Designing a nanobody against a bleomycin resistance protein

The target is a bleomycin resistance protein from Pseudomonadota, a member of a family known for sequestering the antibiotic bleomycin. The site in question is a largely helical surface bordered by loops and strands.

Target sequence: MAIKRIVSNIQAFDLTLAQTFYADFLGMDLVMDHGWIKTYANYEMMHPQISIASQGGNSTVVPDFSIEVDNVDELYHQAVKLNLIITYALTQEEWGVKRFYVKDPFGKIINILQHIES

Starting nanobody (VHH) sequence: QVQLQESGGGLVQAGGSLRLSCAASEHDDSIFKLGWFRQAPGKEREFVAAIIWWRGRTYYADSVKGRFTISRDNAKRTQYLQMSSLKPEDTAVYYCAALRGLSDKARPENYNYWGQGTQVTVSS

The predicted pose of the binder on its target:
């Protein structure tokens, strides 16, 4: 028996706001739409995982969830140009990631990160 | 200060093709989406197509999907709308527009810059 998938659910009153952030900004694809729920995904393979944290690292809040990307610098520059709410500026962390926090249209704090090889 | 200028409109027979161009007077790094809208007499301005500037993803109204193609040329600061298999129902003034934020691409009130419009007339 195996856990095959973990999906984060975000409560929203206006689902049309999801496209602007998850598709237009992040580049995810709409893969399910039942009217009352929409699911965005990409096609990268990952192991199902959940993080439990007492803090967000480097004196930051625990984010609602984390999104690993391969273009964190580009996304950060776009987030600034778009005047998105950035609650933690782009930072190279001692544990080997480069990351920033941004709010989505639903008030969730998203940790956008990239693993940086030395 | 960005000014948009459409060109390429005109009269065309049903089933024909037409290419609209939209040139920007200057570069604006804050432009996130480029769009085309159209307005027939007595009707509201409606969404036709949009392209996300930096990643190139495109969106189309259902009424034009498969017949129209939006594209861009960053070096020329120009976007294009290639229209094929034109129908009399496509007759309208076509407007190009630019959006400086993350707002919904399909709502004309979200767009910051507009062209003057170019007439497209499709005869039967």
């Amino acid at each position: 028996m195996a856990i095959k998938r973990i999906v984060s659910n975000i409560q929203a009153f206006d689902l049309t706001l999801a496209q602007t952030f998850y598709a237009d900004f992040l580049g995810m694809d709409l893969v399910m739409d039942h009217g009352w729920i929409k699911t965005y995904a990409n096609y990268e393979m990952m192991h199902p995982q959940i993080s439990i944290a007492s803090q967000g690292g480097n004196s930051t809040v625990v984010p609602d969830f984390s999104i690993e990307v391969d273009n964190v610098d580009e996304l950060y520059h776009q987030a600034v140009k778009l005047n998105l709410i950035i609650t933690y500026a782009l930072t190279q962390e001692e544990w080997g990631v480069k990351r920033f926090y941004v709010k989505d249209p639903f008030g969730k704090i998203i940790n956008i990160l990239q693993h940086i090889e030395s | 200060q960005v000014q948009l200028q459409e060109s390429g409109g005109g009269l065309v027979q049903a089933g024909g093709s037409l290419r609209l161009s939209c040139a920007a007077s200057e570069h604006d790094d804050s432009i996130f989406k480029l769009g085309w809208f159209r307005q027939a007499p007595g009707k509201e301005r409606e969404f036709v197509a949009a392209i996300i500037w930096w990643r190139g993803r495109t969106y189309y109204a259902d009424s034009v999907k498969g017949r129209f193609t939006i594209s861009r040329d960053n070096a020329k600061r120009t976007q294009y709308l290639q229209m094929s298999s034109l129908k009399p129902e496509d007759t309208a003034v076509y407007y190009c527009a630019a959006l400086r934020g993350l707002s919904d691409k399909a709502r004309p009130e979200n767009y910051n810059y507009w062209g003057q419009g170019t007439q497209v007339t499709v005869s039967s």

Residues are numbered sequentially along each chain, not by an antibody scheme. The site takes in much of the target's stretch from Asp14 to Asp29, a second stretch around Leu75 to Leu84, and Lys103 to Pro105. The binder meets it with the loops CDR1, CDR2 and CDR3.

All structures and outcomes here are computed predictions, and none has been checked at the bench. Each mutant makes a single swap in the current lead, the best design so far, which at first is the starting nanobody.

What does R55F do? The binder's Arg55, in CDR2, hydrogen-bonds to the backbone of target Phe25 and rests against target Gly27.

Result: The predicted effect is strongly negative, and the swap is dropped. The mutant cannot be placed on the target with confidence. A phenyl ring has no hydrogen-bond donor, so losing the link to the backbone is a likely cause.

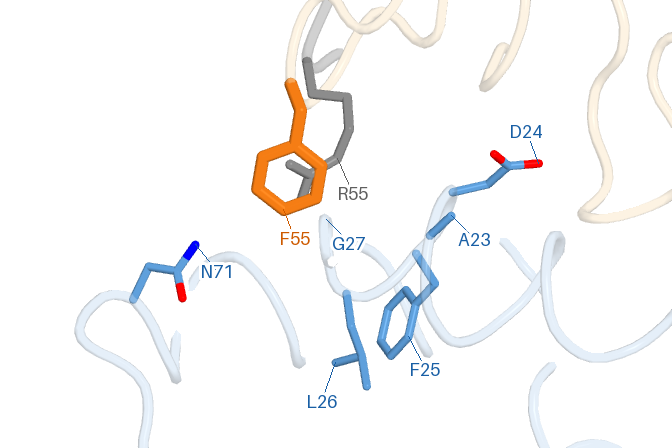
R55F is shown with the old side chain in gray, the new one in orange, and target residues including Phe25, Leu26 and Gly27 in blue. Only one of the repeated predictions is pictured each time, with dashes for its possible hydrogen bonds; the text counts only contacts that most of the models share.

How does R55S fare? Here a small polar residue replaces the same arginine beside target Phe25 and Gly27.

Result: Predicted binding is greatly reduced, so Arg55 stays. No reliable binding pose emerges. Serine can donate a hydrogen bond, but it is probably too short to reach the target's backbone.

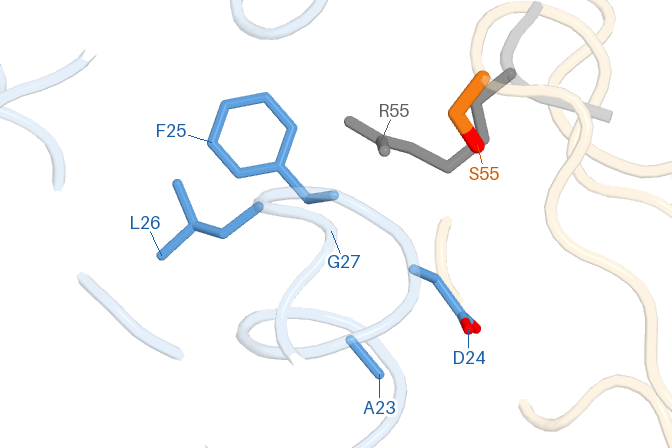
R55S is shown beside the target stretch from Ala23 to Gly27.

What follows from Y59S? Tyr59, in CDR2, lies against target Gln19 and Asp24 and hydrogen-bonds to the latter.

Result: This mutant is far inferior by the score and is set aside. Its position on the target is uncertain. Serine keeps a hydroxyl, which suggests that the tyrosine ring matters, both as a contact surface and as a spacer that carries the hydroxyl to Asp24.

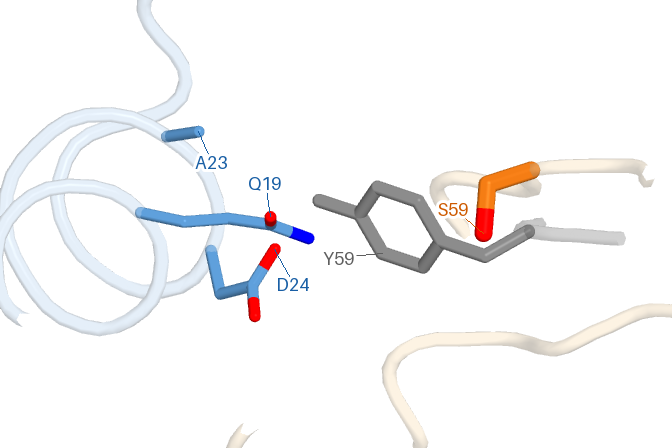
Y59S is shown with target Gln19, Ala23 and Asp24.

Does S103I change anything? Ser103, in CDR3, only grazes target Thr20.

Result: The swap is expected to hurt, and serine is kept. Isoleucine makes no more of Thr20 than serine does. Elsewhere, binder Trp54 gains contact with target Phe25, while binder Lys33 stops packing against target Asp24. These shifts do not clearly explain the decline, though a hydrophobic group with nothing to bury against may be a cost.

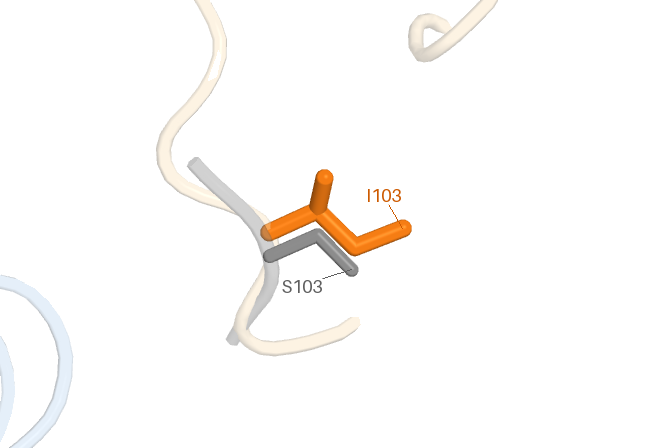
S103I is shown alone, with no target residue near enough to draw.

What happens with R57E? Arg57, in CDR2, hydrogen-bonds to the backbone of target Gly27 and Met28 and forms a salt bridge with target Asp29.

Result: Predicted binding is sharply reduced, and the current lead stands. The mutant has no dependable pose. Glutamate cannot donate those hydrogen bonds, and its negative charge is probably repelled by the target's aspartate.

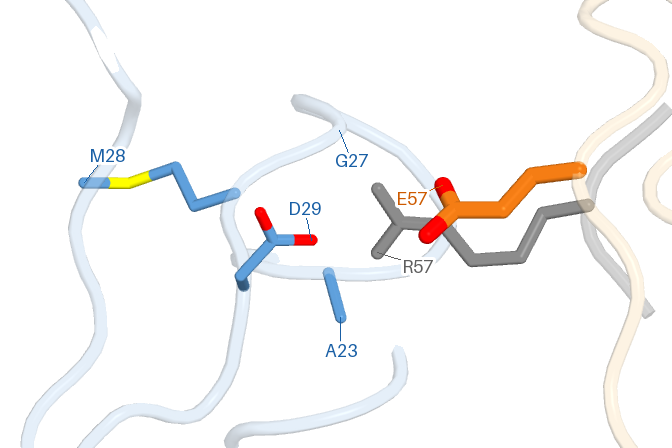
R57E is shown with target Ala23, Gly27, Met28 and Asp29.

What is the effect of G101Y? Gly101, in CDR3, makes only faint contact with target Leu82.

Result: The predicted effect is positive, and this mutant becomes the current lead. Tyr101 lies against target Leu82 and Asn83, where a helix gives way to a loop. Binder Phe32 gains contact with target Thr20 and Phe25, and binder Trp54 also reaches Phe25. Binder Lys33 loses its packing and salt bridge with target Asp24. The ring probably covers surface that glycine leaves open, and the closer fit appears to outweigh the lost charge pair.

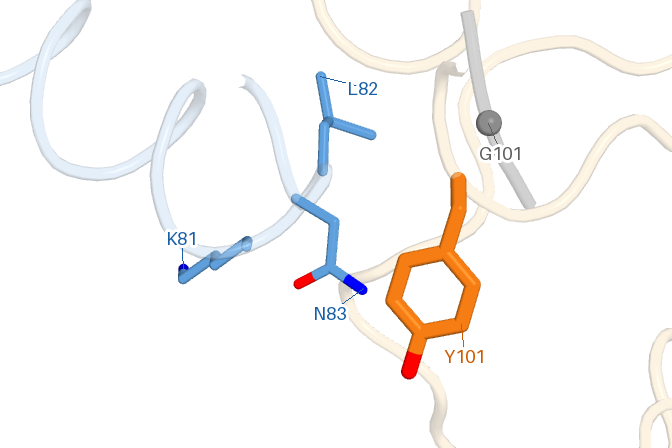
G101Y is shown with target Lys81, Leu82 and Asn83.

How does Y101E compare? It puts an acidic side chain where the current lead's tyrosine meets target Leu82 and Asn83.

Result: By the score it is far inferior, so Tyr101 is retained. Glu101 hardly reaches Leu82. The binder's Lys33 recovers its salt bridge, but its Phe32 loses target Thr20 and Phe25, and its Arg55 no longer packs against Phe25. A carboxylate is probably a poor substitute for a broad ring next to a leucine.

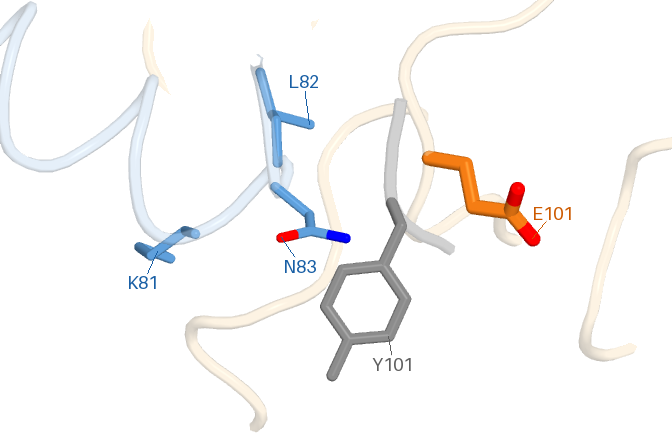
Y101E is shown beside target Lys81, Leu82 and Asn83.

What does R55S do now that Tyr101 is present? In the current lead, binder Arg55 hydrogen-bonds to the backbone of target Phe25 and Leu26 and lies along both residues and Gly27.

Result: The predicted effect is again strongly negative, with no trustworthy pose, and the swap is discarded. The added contact in CDR3 apparently cannot make up for losing this arginine.

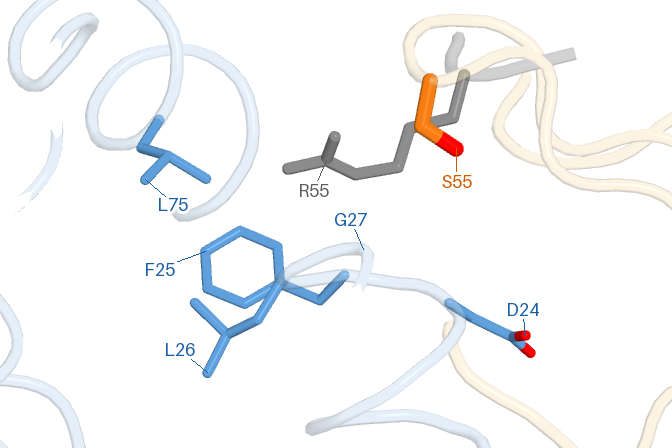
R55S is shown with target Asp24 to Gly27 and Leu75.

What comes of Y59K? A positive charge replaces the binder tyrosine that touches target Gln19 and Asp24 and hydrogen-bonds to the aspartate.

Result: Predicted binding is much reduced, and Tyr59 stays. Lys59 forms a salt bridge with Asp24, as does binder Lys33, and binder Pro108 gains contact with target Leu17. However, the ring's packing is gone, and binder Arg55, Tyr101 and Leu102 stop packing against target Phe25, Asn83 and Leu84, respectively. Taken with the serine mutant, this suggests that a polar partner for Asp24 is not enough without the ring.

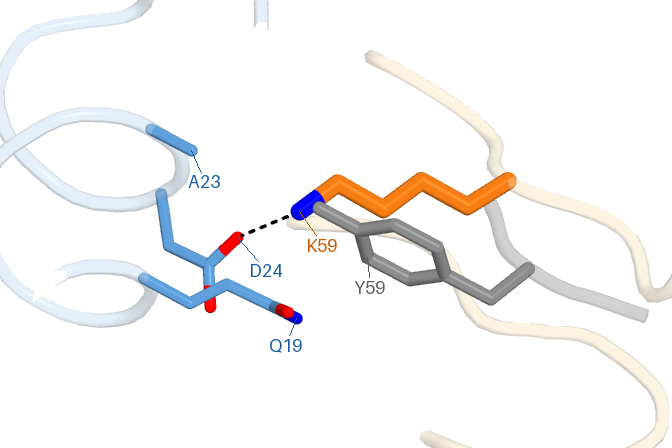
Y59K is shown beside target Gln19, Ala23 and Asp24.

How does R57I fare? Binder Arg57 now hydrogen-bonds to the backbone of target Ala23, Gly27 and Met28, leans on Gly27 and pairs with target Asp29.

Result: The swap is expected to hurt badly and is not kept. Ile57 merely brushes target Ala23, Asp24 and Gly27. Since a neutral residue also fares poorly, charge repulsion is unlikely to be the whole story for glutamate. Arginine's own polar contacts seem to be needed.

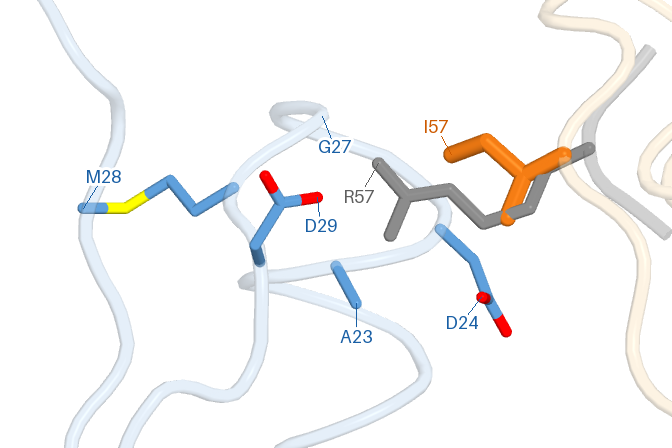
R57I is shown with target Ala23, Asp24, Gly27, Met28 and Asp29.

And what of R57P? Proline replaces the same arginine, with its links to the target's backbone and Asp29.

Result: The mutant is far inferior by the score, leaving the current lead unchanged. It finds no convincing position on the target. Like glutamate and isoleucine, proline lacks arginine's donors and positive charge, and it may also distort CDR2.

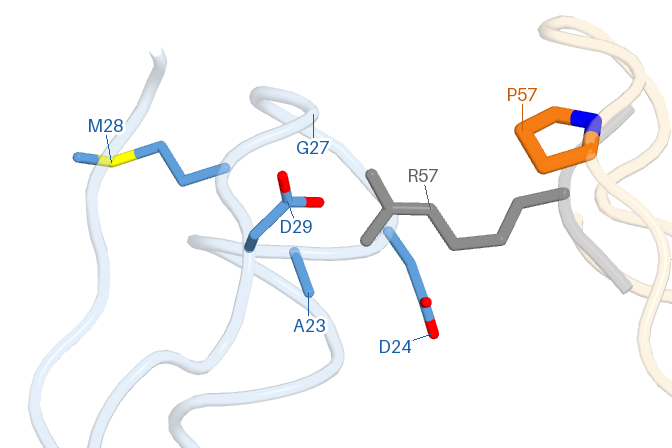
R57P is shown beside target Ala23, Asp24 and Gly27 to Asp29.

What does W54R do? Trp54, in CDR2, sits against target Phe25, Glu74, Leu75 and Gln78.

Result: A large negative effect is predicted, and Trp54 remains. The pose is too uncertain to give new contacts. Although arginine could in principle pair with Glu74, the partly hydrophobic patch probably suits a wide aromatic face better.

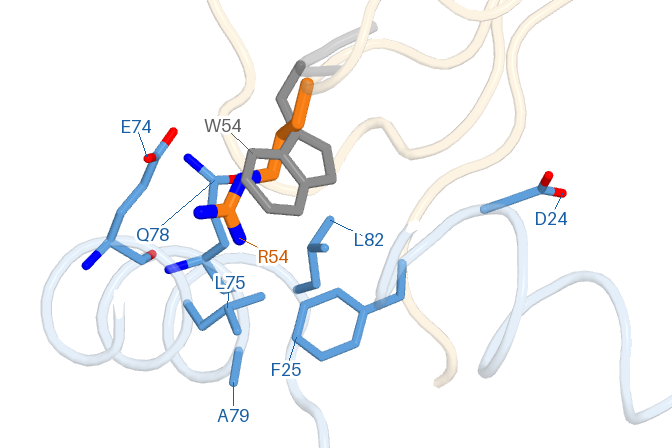
W54R is laid onto the earlier design's pose, with target residues including Phe25, Glu74, Leu75 and Gln78.

What happens with F32H? Phe32, in CDR1, contacts target Thr20, Asp24, Phe25 and Leu82.

Result: Predicted binding is reduced, so phenylalanine is kept. His32 holds on to Asp24 and Leu82 but loses Thr20 and Phe25. In CDR3, Ala106 loses its backbone hydrogen bond to target Thr20, and Pro108 loses contact with target Thr16 and Gln19. The smaller, more polar ring probably fills this space less well.

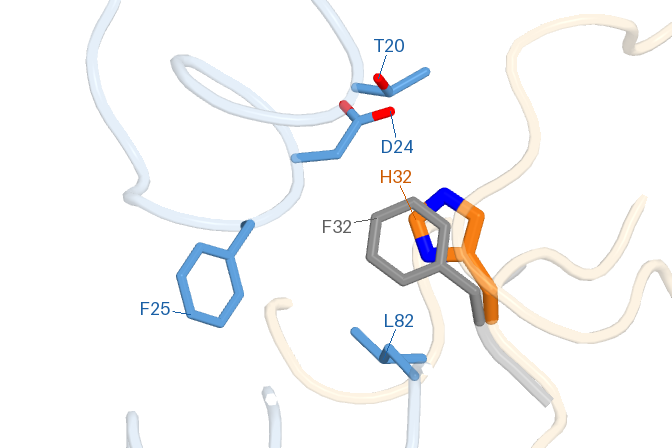
F32H is shown with target Thr20, Asp24, Phe25 and Leu82.

How does R55K compare? It keeps a positive charge where binder Arg55 runs along target Phe25 to Gly27 and hydrogen-bonds to the backbone.

Result: This swap is expected to hurt greatly and is dropped. As with phenylalanine and serine, no reliable pose is found. Charge alone seems insufficient, and the likely requirement is arginine's flat guanidinium group, which can donate to neighboring backbone carbonyls at once.

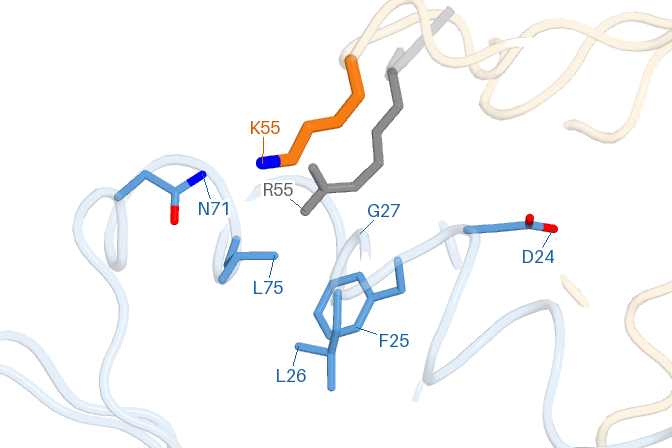
R55K is shown with target Asp24 to Gly27, Asn71 and Leu75.

What is the effect of Y101N? A small neutral amide replaces the binder ring that lies against target Leu82 and Asn83.

Result: The predicted effect is strongly negative, and Tyr101 stays. Asn101 keeps Leu82 but not Asn83. Target Asp24 gains a salt bridge from binder Lys33 and a hydrogen bond to its backbone from binder Arg55. Meanwhile, Arg55 stops packing against target Phe25, and binder Ala106 loses its bond to target Thr20. Together with glycine and glutamate, this points to the value of a large ring here.

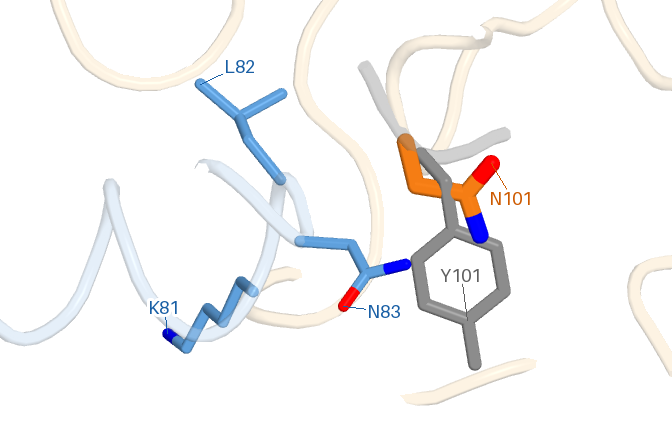
Y101N is shown with target Lys81, Leu82 and Asn83.

What follows from A106W? Ala106, in CDR3, hydrogen-bonds through its backbone to target Thr20.

Result: Predicted binding is improved, and the mutant, which also carries Tyr101, becomes the current lead. Trp106 keeps the backbone bond and nestles against target Leu17, Thr20, Phe21, Leu84 and Pro105. Binder Arg57 now packs against target Ala23, and binder Ser103 makes a backbone-to-backbone hydrogen bond with target Leu82. Binder Tyr101 gives up packing against Leu82, and binder Pro108 against target Gln19. The indole probably helps by covering a hydrophobic patch beyond alanine's reach.

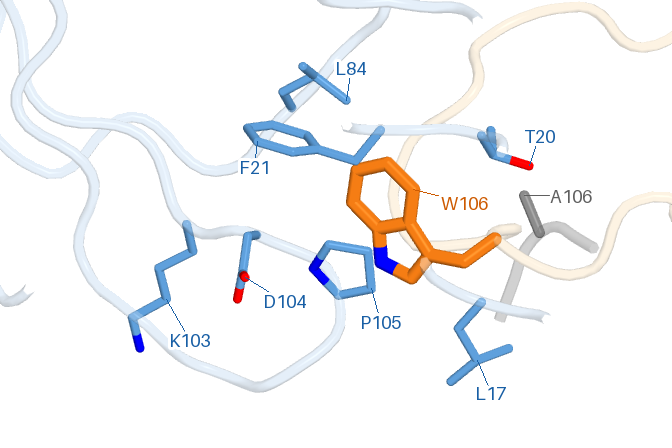
A106W is shown with target residues including Leu17, Thr20, Phe21, Leu84 and Pro105.

How does W106F fare? A different aromatic replaces the binder tryptophan that touches target Leu17, Thr20, Phe21, Leu84 and Pro105.

Result: It is far inferior by the score, and Trp106 is retained. The mutant cannot be confidently positioned. A single ring may span the patch less well, but the contacts do not explain so large a drop, given that alanine here supports a pose.

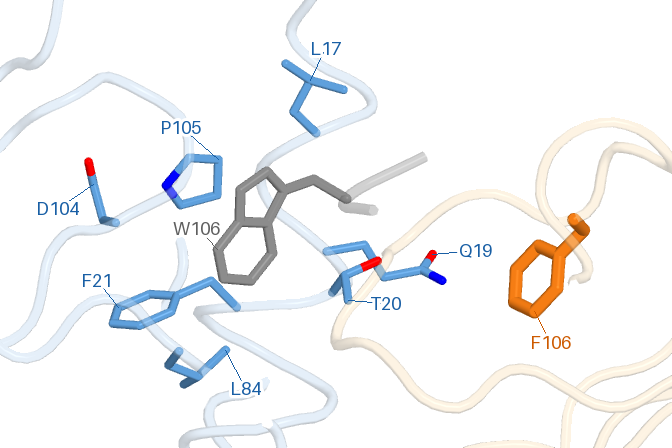
W106F is laid onto the earlier design's pose, with target residues including Leu17, Thr20, Phe21, Leu84 and Pro105.

The best design overall carries G101Y and A106W. It is far superior to the start by the score, and its interface is predicted with confidence.

Final sequence: QVQLQESGGGLVQAGGSLRLSCAASEHDDSIFKLGWFRQAPGKEREFVAAIIWWRGRTYYADSVKGRFTISRDNAKRTQYLQMSSLKPEDTAVYYCAALRYLSDKWRPENYNYWGQGTQVTVSS

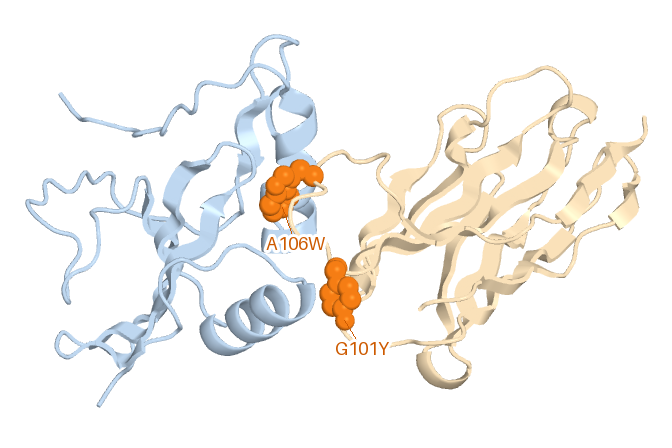
The whole final complex is shown with the target in pale blue, the binder in pale orange, and the side chains from G101Y and A106W as orange spheres.

What does this target want from a binder? The predictions favor a CDR2 that combines long hydrogen-bond donors with aromatic rings. Binder Arg55 and Arg57 engage the target's backbone from Phe25 to Met28, and Arg57 also pairs with target Asp29. Binder Trp54 covers target Phe25, Leu75 and Gln78, while binder Tyr59 offers a ring to target Gln19 and a hydrogen bond to target Asp24.

Around that core, the predictions favor more aromatic side chains on the binder: phenylalanine at 32 between the target's helices, tyrosine at 101 beside target Asn83, and tryptophan at 106 over target Leu17, Phe21, Leu84 and Pro105. Both gains come from enlarging a small CDR3 residue that has target surface within reach.

The predictions disfavor replacing either CDR2 arginine, even with lysine at 55, exchanging the interface rings for smaller or more polar groups, and adding hydrophobic bulk that finds no partner, as at 103. Nor do they reward a salt bridge to target Asp24 when it comes at the expense of packing.